Interviewer: The target is the probable GTP-binding protein EngB from the Patescibacteria group: MKIKTAEFIKGIIGTNEIIEDEKPQVAFVGRSNVGKSSVINSLVDRKNLVKSSSIPGKTQQINFFLINGRIYFVDLPGYGFIKISLKRKEKIRRMILWYLFRSEIEFKKVVLIIDAKVGLSEFDKEMLNLLNKNDFPVVLVANKVDKLKKSEVFKKIKVIQEMVGDNIIIPYSAKTKKGQKELLNEIFN

The starting minibinder is: DPEEEAIHRRFKQRMKEIAELTDELKAAGVSKAETRRISSAAVSAFIAEFNRLTEEAEARRRARQ

Modelled complex:
């Protein structure tokens, strides 16, 4: 499957009819600074469709993008260790959990993005555990592999795979497009 | 801030508890659909609880100022 069209529809901060839309949803989750926006942009072959935001004080939103007129890519706010208060971090985490668990409709895919060099944070592990226990269709993307030597990539991916068991993990680079075909295949097939 | 740290620790504990509940439901033979419904209800209650805790902590901080 190739992505031919991708357009921003809206950003939301709470309940909205788009969440209840019958089109399949592919959720993108990950810590701030893992390059989630870059991964989505590389998938849709656009430079600036999804905008990165780590600006303190900016309202965090759940952004919906219509892909090929048929499915939504849903860009969730980044979580993790940005220079923001613990209160704001927890609010973002609650928004993510609210979105993922608000409906009995099954997601087409949940894409969990991590930085290949850093690996999984404690919250990544907690999120993955909860998603797996609830049978969400999760794929992991180990992004920024272009910043590592090839031998380091193999070692980092092996360590991550051991932590995550049977979960699928895709070594990825938004810069070189490594892993793009594999990720598109996981999302659409 | 000790109150915010306590809320954070409790948040992490709740995520673990919901995962354990899900395991227990599966082990008891509860259907996938019913397990998901129960998990979603537990997450909703958890979110409401933490919204209240956060608001209460903020109110106490304002009162001290």
């Amino acid at each position: 499957m190739k992505i031919k069209t991708a357009e921003f529809i809206k950003g939301i901060i709470g309940t909205n009819e788009i969440i209840e839309d019958e089109k399949p949803q592919v959720a993108f989750v990950g810590r701030s600074n893992v390059g989630k926006s870059s991964v989505i942009n590389s998938l849709v072959d656009r430079k600036n469709l999804v905008k990165s935001s780590s600006i303190p004080g900016k309202t965090q939103q759940i952004n919906f993008f219509l892909i090929n007129g048929r499915i939504y890519f849903v860009d969730l706010p980044g979580y993790g260790f940005i220079k923001i208060s613990l209160k704001r971090k927890e609010k973002i985490r609650r928004m993510i959990l609210w979105y993922l668990f608000r409906s009995e409709i099954e997601f087409k895919k949940v894409v969990l993005i991590i930085d290949a060099k850093v690996g999984l944070s404690e919250f990544d592990k907690e999120m993955l555990n909860l998603l797996n226990k609830n049978d969400f269709p999760v794929v992991l993307v180990a992004n920024k592999v272009d910043k590592l030597k090839k031998s380091e990539v193999f070692k980092k991916i092996k360590v991550i795979q051991e932590m995550v068991g049977d979960n699928i993990i895709i070594p990825y680079s938004a810069k070189t497009k490594k892993g793009q075909k594999e990720l598109l295949n996981e999302i659409f097939n | 801030d000790p109150e915010e740290e306590a809320i954070h620790r409790r948040f992490k504990q709740r995520m673990k508890e919901i995962a354990e509940l899900t395991d227990e439901l599966k082990a008891a033979g509860v259907s996938k659909a019913e397990t998901r419904r129960i998990s979603s209800a537990a997450v909703s209650a958890f979110i409401a609880e933490f919204n209240r805790l956060t608001e209460e902590a903020e109110a106490r901080r304002r009162a001290r100022q």

All structures and binding outcomes discussed here are computed predictions rather than measurements.

Does the binder's M15Y variant hold onto the target as well as the start?

Designer: No, it is predicted to hold far less well. Met15, in the binder's first helix, rests against target Leu97, Phe123 and Glu126. With tyrosine, no reliable bound arrangement emerges, perhaps because a rigid ring cannot fit where flexible methionine does.

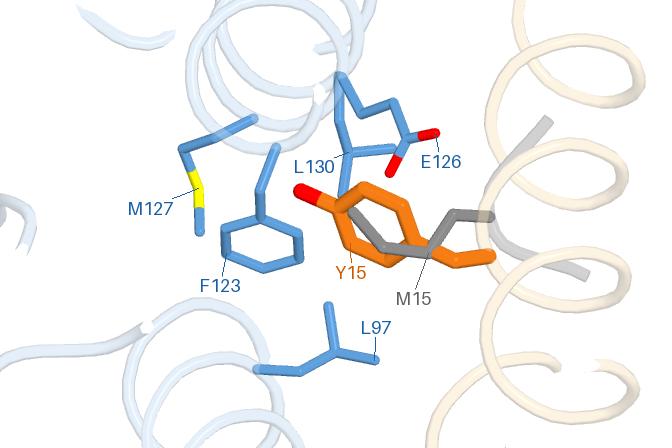
M15Y is shown with the old side chain gray, the new one orange, and target residues including Leu97, Phe123 and Glu126 blue. These views use one predicted model apiece and draw its polar contacts as dashes; the text counts only contacts that most of the models share.

Interviewer: Could K26R weaken the interaction?

Designer: Unlikely; predicted binding stays similar. Binder Lys26 hydrogen-bonds to the backbone of target Lys133 and forms a salt bridge with target Asp135. Arginine keeps only the bridge, which apparently suffices. The start remains the current lead.

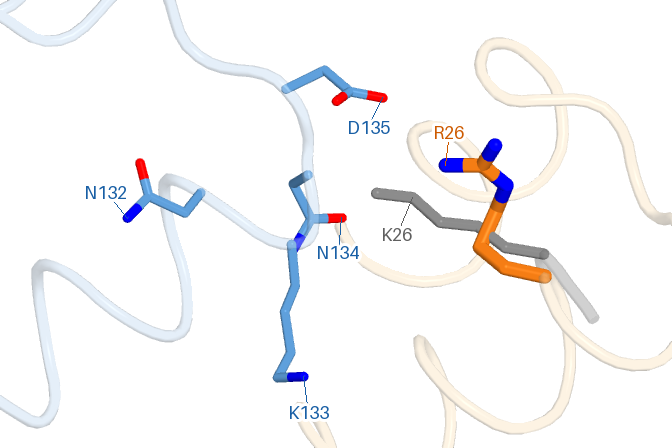
K26R is shown with target Lys133 and Asp135.

Interviewer: Does T22N bind more tightly than the current lead?

Designer: No, less tightly in the prediction. Binder Thr22 lies against target Lys133 and Asn134, whereas the asparagine design has no dependable placement. Losing threonine's methyl group may spoil that fit.

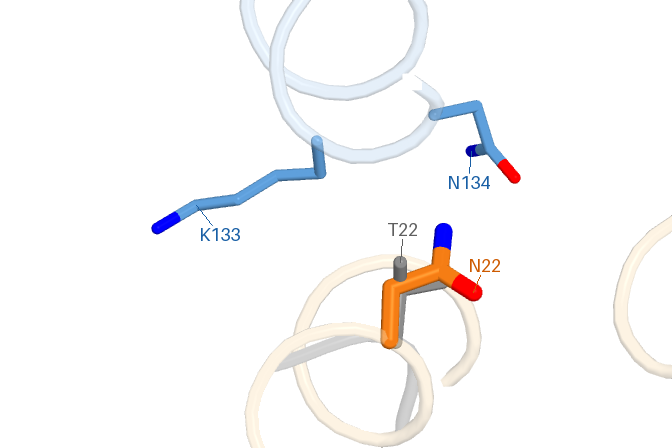
T22N is shown with target Lys133 and Asn134.

Interviewer: In the binder's second helix, does N51D hold on as well as before?

Designer: Yes, just as well, as modelled. A hydrogen bond to target Arg94 becomes a salt bridge, but the added charge brings no clear advantage and is not kept.

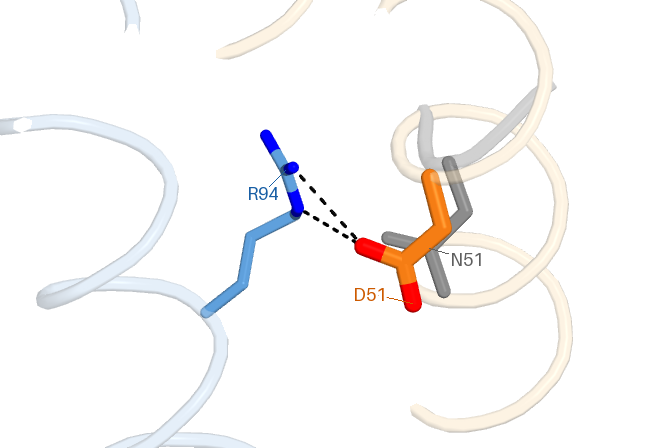
N51D is shown with target Arg94.

Interviewer: Could A19W weaken the interaction?

Designer: Yes, it is expected to. Ala19, in the binder's first helix, only grazes target Asn129, Leu130 and Lys133. Tryptophan leaves the binder's placement uncertain, suggesting too little room for a large ring.

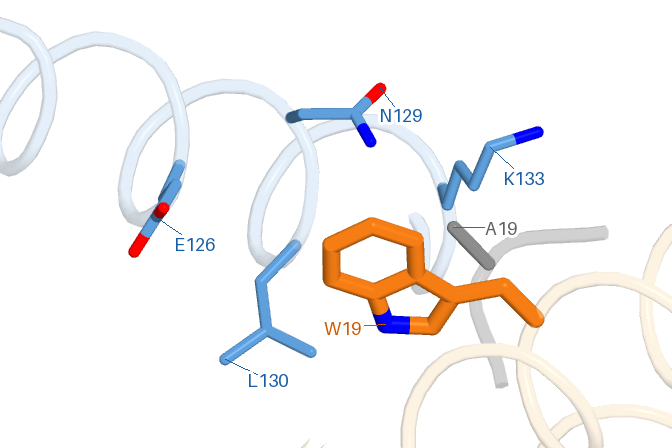
A19W is shown with target Asn129, Leu130 and Lys133.

Interviewer: Does F11L bind more tightly than the current lead?

Designer: No, predicted binding is about equal. Binder Phe11 meets target Glu90, Arg93, Arg94 and Leu97, and leucine keeps only the contacts with Glu90 and Arg93. New contacts along the same helix may compensate: binder Glu5 touches target Leu86, and binder His8 hydrogen-bonds to target Arg93.

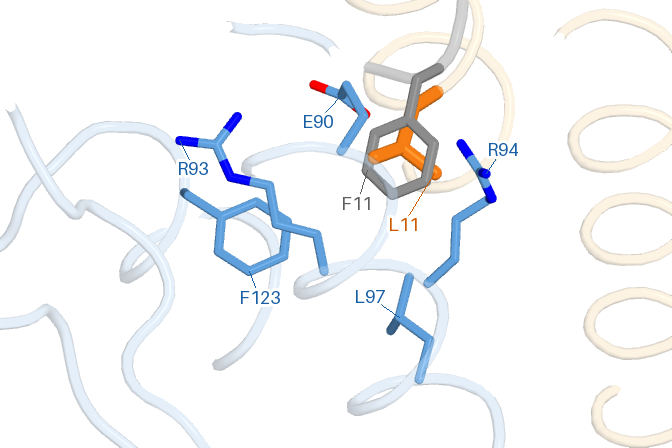
F11L is shown with target Glu90, Arg93, Arg94 and Leu97.

Interviewer: Does N51G still hold on as well?

Designer: Yes, it is predicted to. Glycine gives up the hydrogen bond to target Arg94, and binder Phe50 also loses its packing there. Meanwhile, binder Glu4 meets target Leu86, and binder His8 bonds to target Arg93. Together with N51D, this suggests a tolerant position.

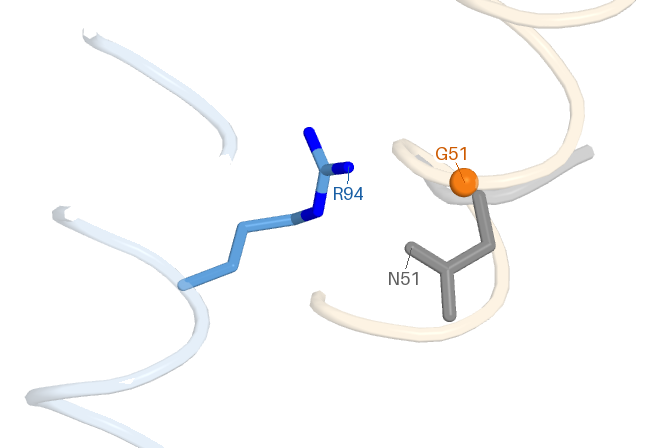
N51G is shown with target Arg94.

Interviewer: Could K26S weaken the interaction?

Designer: Yes, weaker binding is predicted, with no trustworthy bound structure. Serine is short and neutral, so it probably cannot replace lysine's links to target Lys133 and Asp135. Since arginine is tolerated, reach, positive charge or both seem to matter.

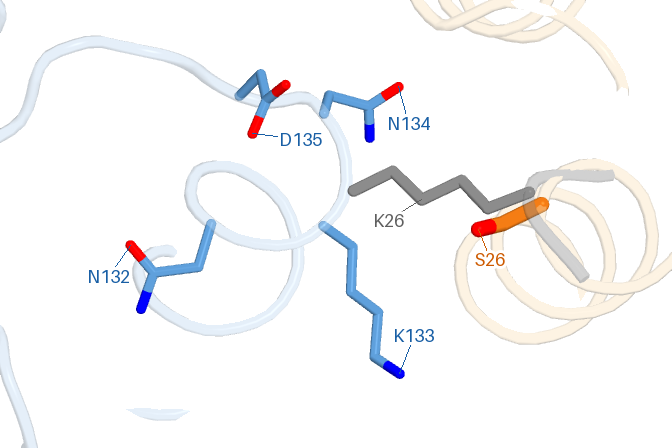
K26S is shown with target Lys133 and Asp135.

Interviewer: Does K32P bind more tightly?

Designer: No, just as tightly in the prediction. Binder Lys32 leans on target Asp135, which proline scarcely reaches, while binder Ser40 gains packing against target Phe101. Proline may be tolerated because it sits near the beginning of the second helix. The start is still the current lead.

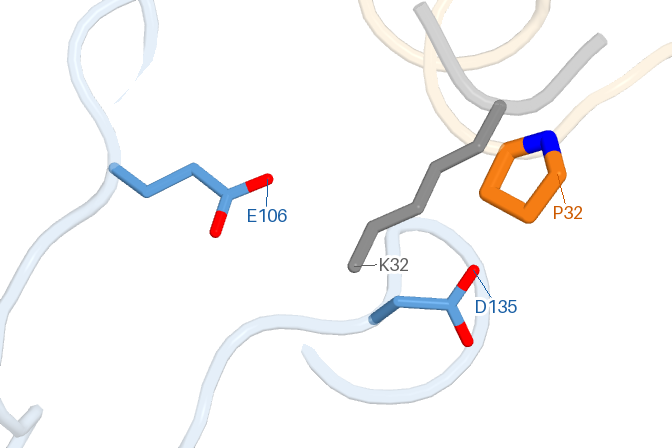
K32P is shown with target Glu106 and Asp135.

Interviewer: Does S44Q hold on as well as before?

Designer: Yes, and far better, according to the prediction. Ser44, in the binder's second helix, has no lasting target contact. Glutamine lies against target Trp98 and hydrogen-bonds to the backbone of Trp98 and Phe101, while binder Ser40 gains packing against that phenylalanine. The longer side chain probably carries its amide across a gap serine cannot span. This design becomes the current lead.

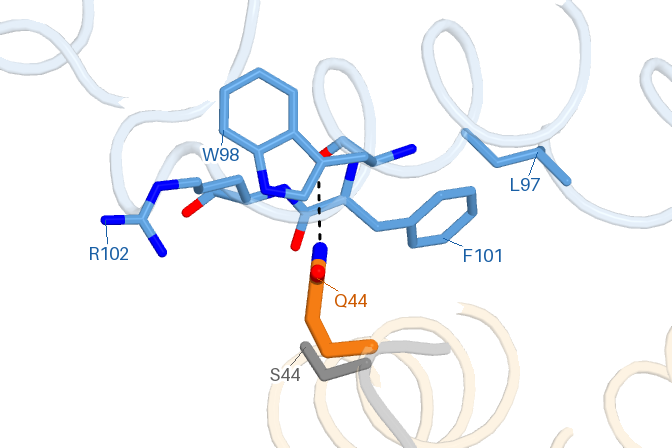
S44Q is shown with target Trp98 and Phe101.

Interviewer: Could adding D23L weaken the interaction?

Designer: Yes, predicted binding falls. Asp23, in the binder's first helix, both touches target Lys133 and forms a salt bridge with it. Leucine keeps the touch without the bridge, and binder Ala19 loses its packing on that lysine. The negative charge seems useful here.

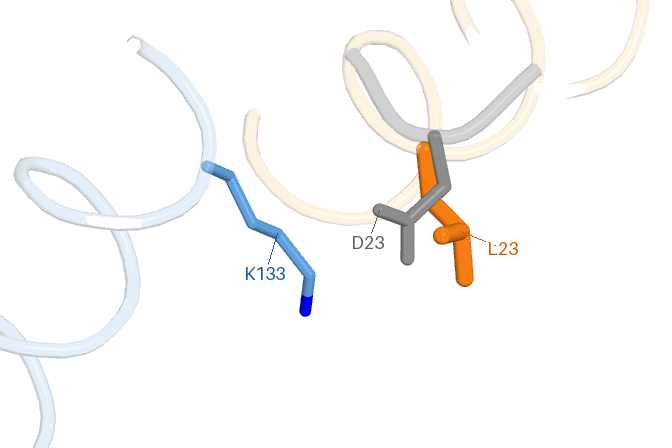
D23L is shown with target Lys133.

Interviewer: Does A19Y bind more tightly than the current lead?

Designer: No, far less tightly, as computed. Binder Ala19 touches target Lys133, and tyrosine adds contact with target Leu130 and a hydrogen bond to the backbone of target Glu126. However, binder Met15 loses contact with target Phe123 and Glu126. As with tryptophan, bulk is the likely problem: a ring can gain contacts while displacing a neighbour.

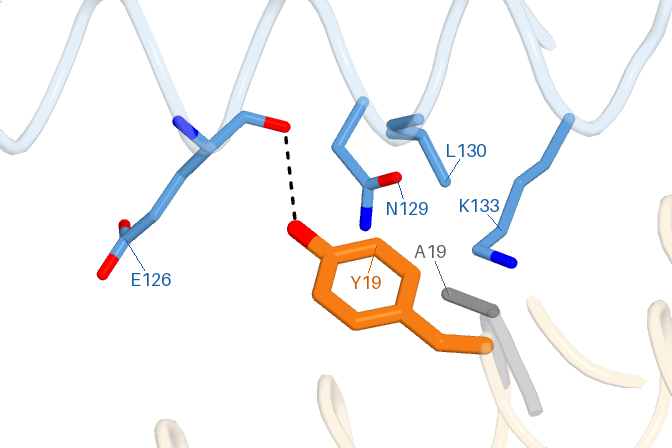
A19Y is shown with target Glu126, Leu130 and Lys133.

Interviewer: Does F50L still hold on as well?

Designer: Yes, and it is predicted to hold better. In the current lead, Phe50 on the binder's second helix only brushes target Arg94. Leucine settles against that arginine, with a backbone hydrogen bond as well. Binder Thr54 also gains a hydrogen bond to it, although binder Met15 loses target Phe123. The smaller side chain may let the helix sit closer. The current lead is now S44Q+F50L.

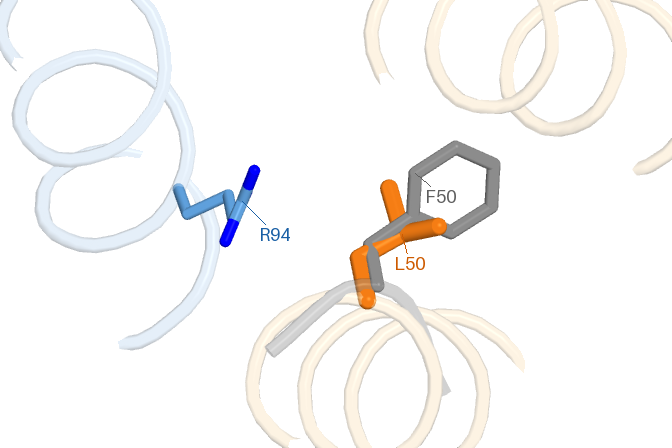
F50L is shown with target Arg94.

Interviewer: Could R36F weaken the interaction?

Designer: Yes, it is expected to. Binder Arg36 rests on target Phe136, and phenylalanine spreads further, onto target Phe101, Arg102, Ser103 and Asn134. At the other end of the interface, binder Glu4 shifts from target Lys87 to Leu86 and Lys89, and binder Ile7 meets target Leu86. Binder His8 loses both that leucine and its hydrogen bond to target Glu90. This rearrangement may cost more than the ring gains.

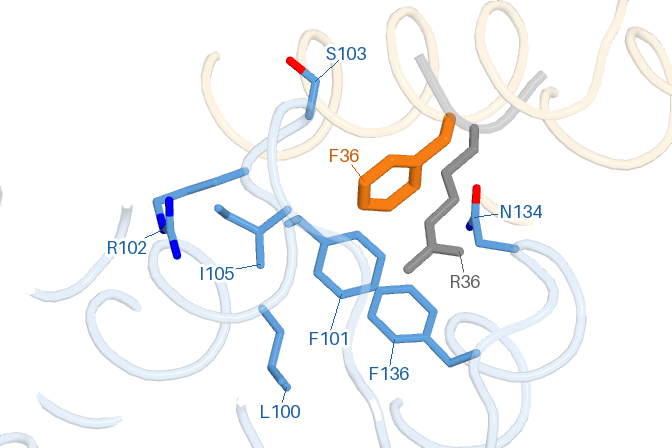
R36F is shown with target Phe101, Arg102, Ser103, Asn134 and Phe136.

Interviewer: Does F46M bind more tightly than the current lead?

Designer: Yes, more tightly in the prediction. At this position in the binder's second helix, both side chains only skim target Leu97, and binder Phe11 loses contact with target Phe123. The contacts do not explain the gain. The replacement is carried forward.

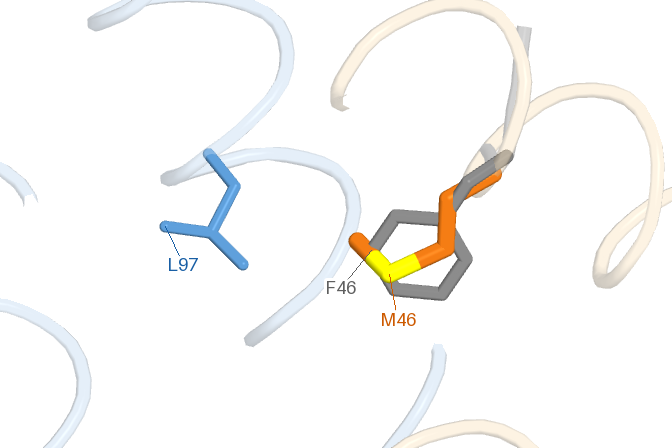
F46M is shown with target Leu97.

Interviewer: Which design is best overall?

Designer: S44Q+F46M+F50L, which has a confidently modelled interface and is predicted to bind far better than the start. Its sequence is: DPEEEAIHRRFKQRMKEIAELTDELKAAGVSKAETRRISSAAVQAMIAELNRLTEEAEARRRARQ

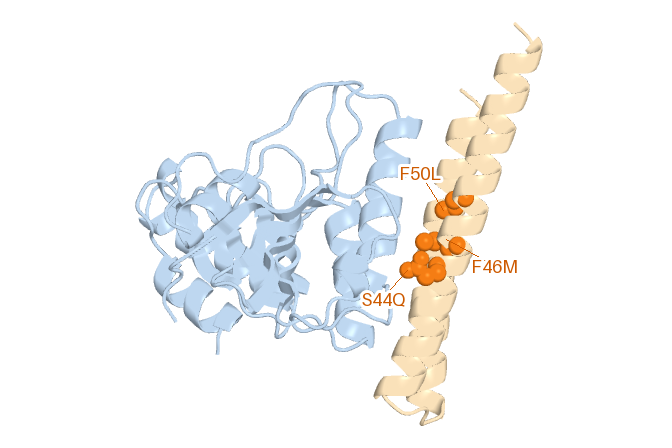
The whole final complex is shown with the target pale blue, the binder pale orange, and the S44Q+F46M+F50L side chains as orange spheres.

Interviewer: What does this target want from a binder?

Designer: The predictions favor two helices whose nonpolar Phe11, Met15, Ile18, Val43 and Ile47 cover target Leu97, Trp98, Phe101 and Leu130. On the binder, they favor glutamine at 44 to reach the target backbone, leucine at 50 against target Arg94, and methionine at 46. Near target Lys133 and Asp135, they favor binder Thr22, an acidic Asp23 and a long, positive side chain at 26.

Binder positions 32 and 51 tolerate the replacements tried, and 11 accepts leucine. The predictions argue against large rings at 19, tyrosine at 15 and phenylalanine at 36, even where a ring makes new contacts of its own.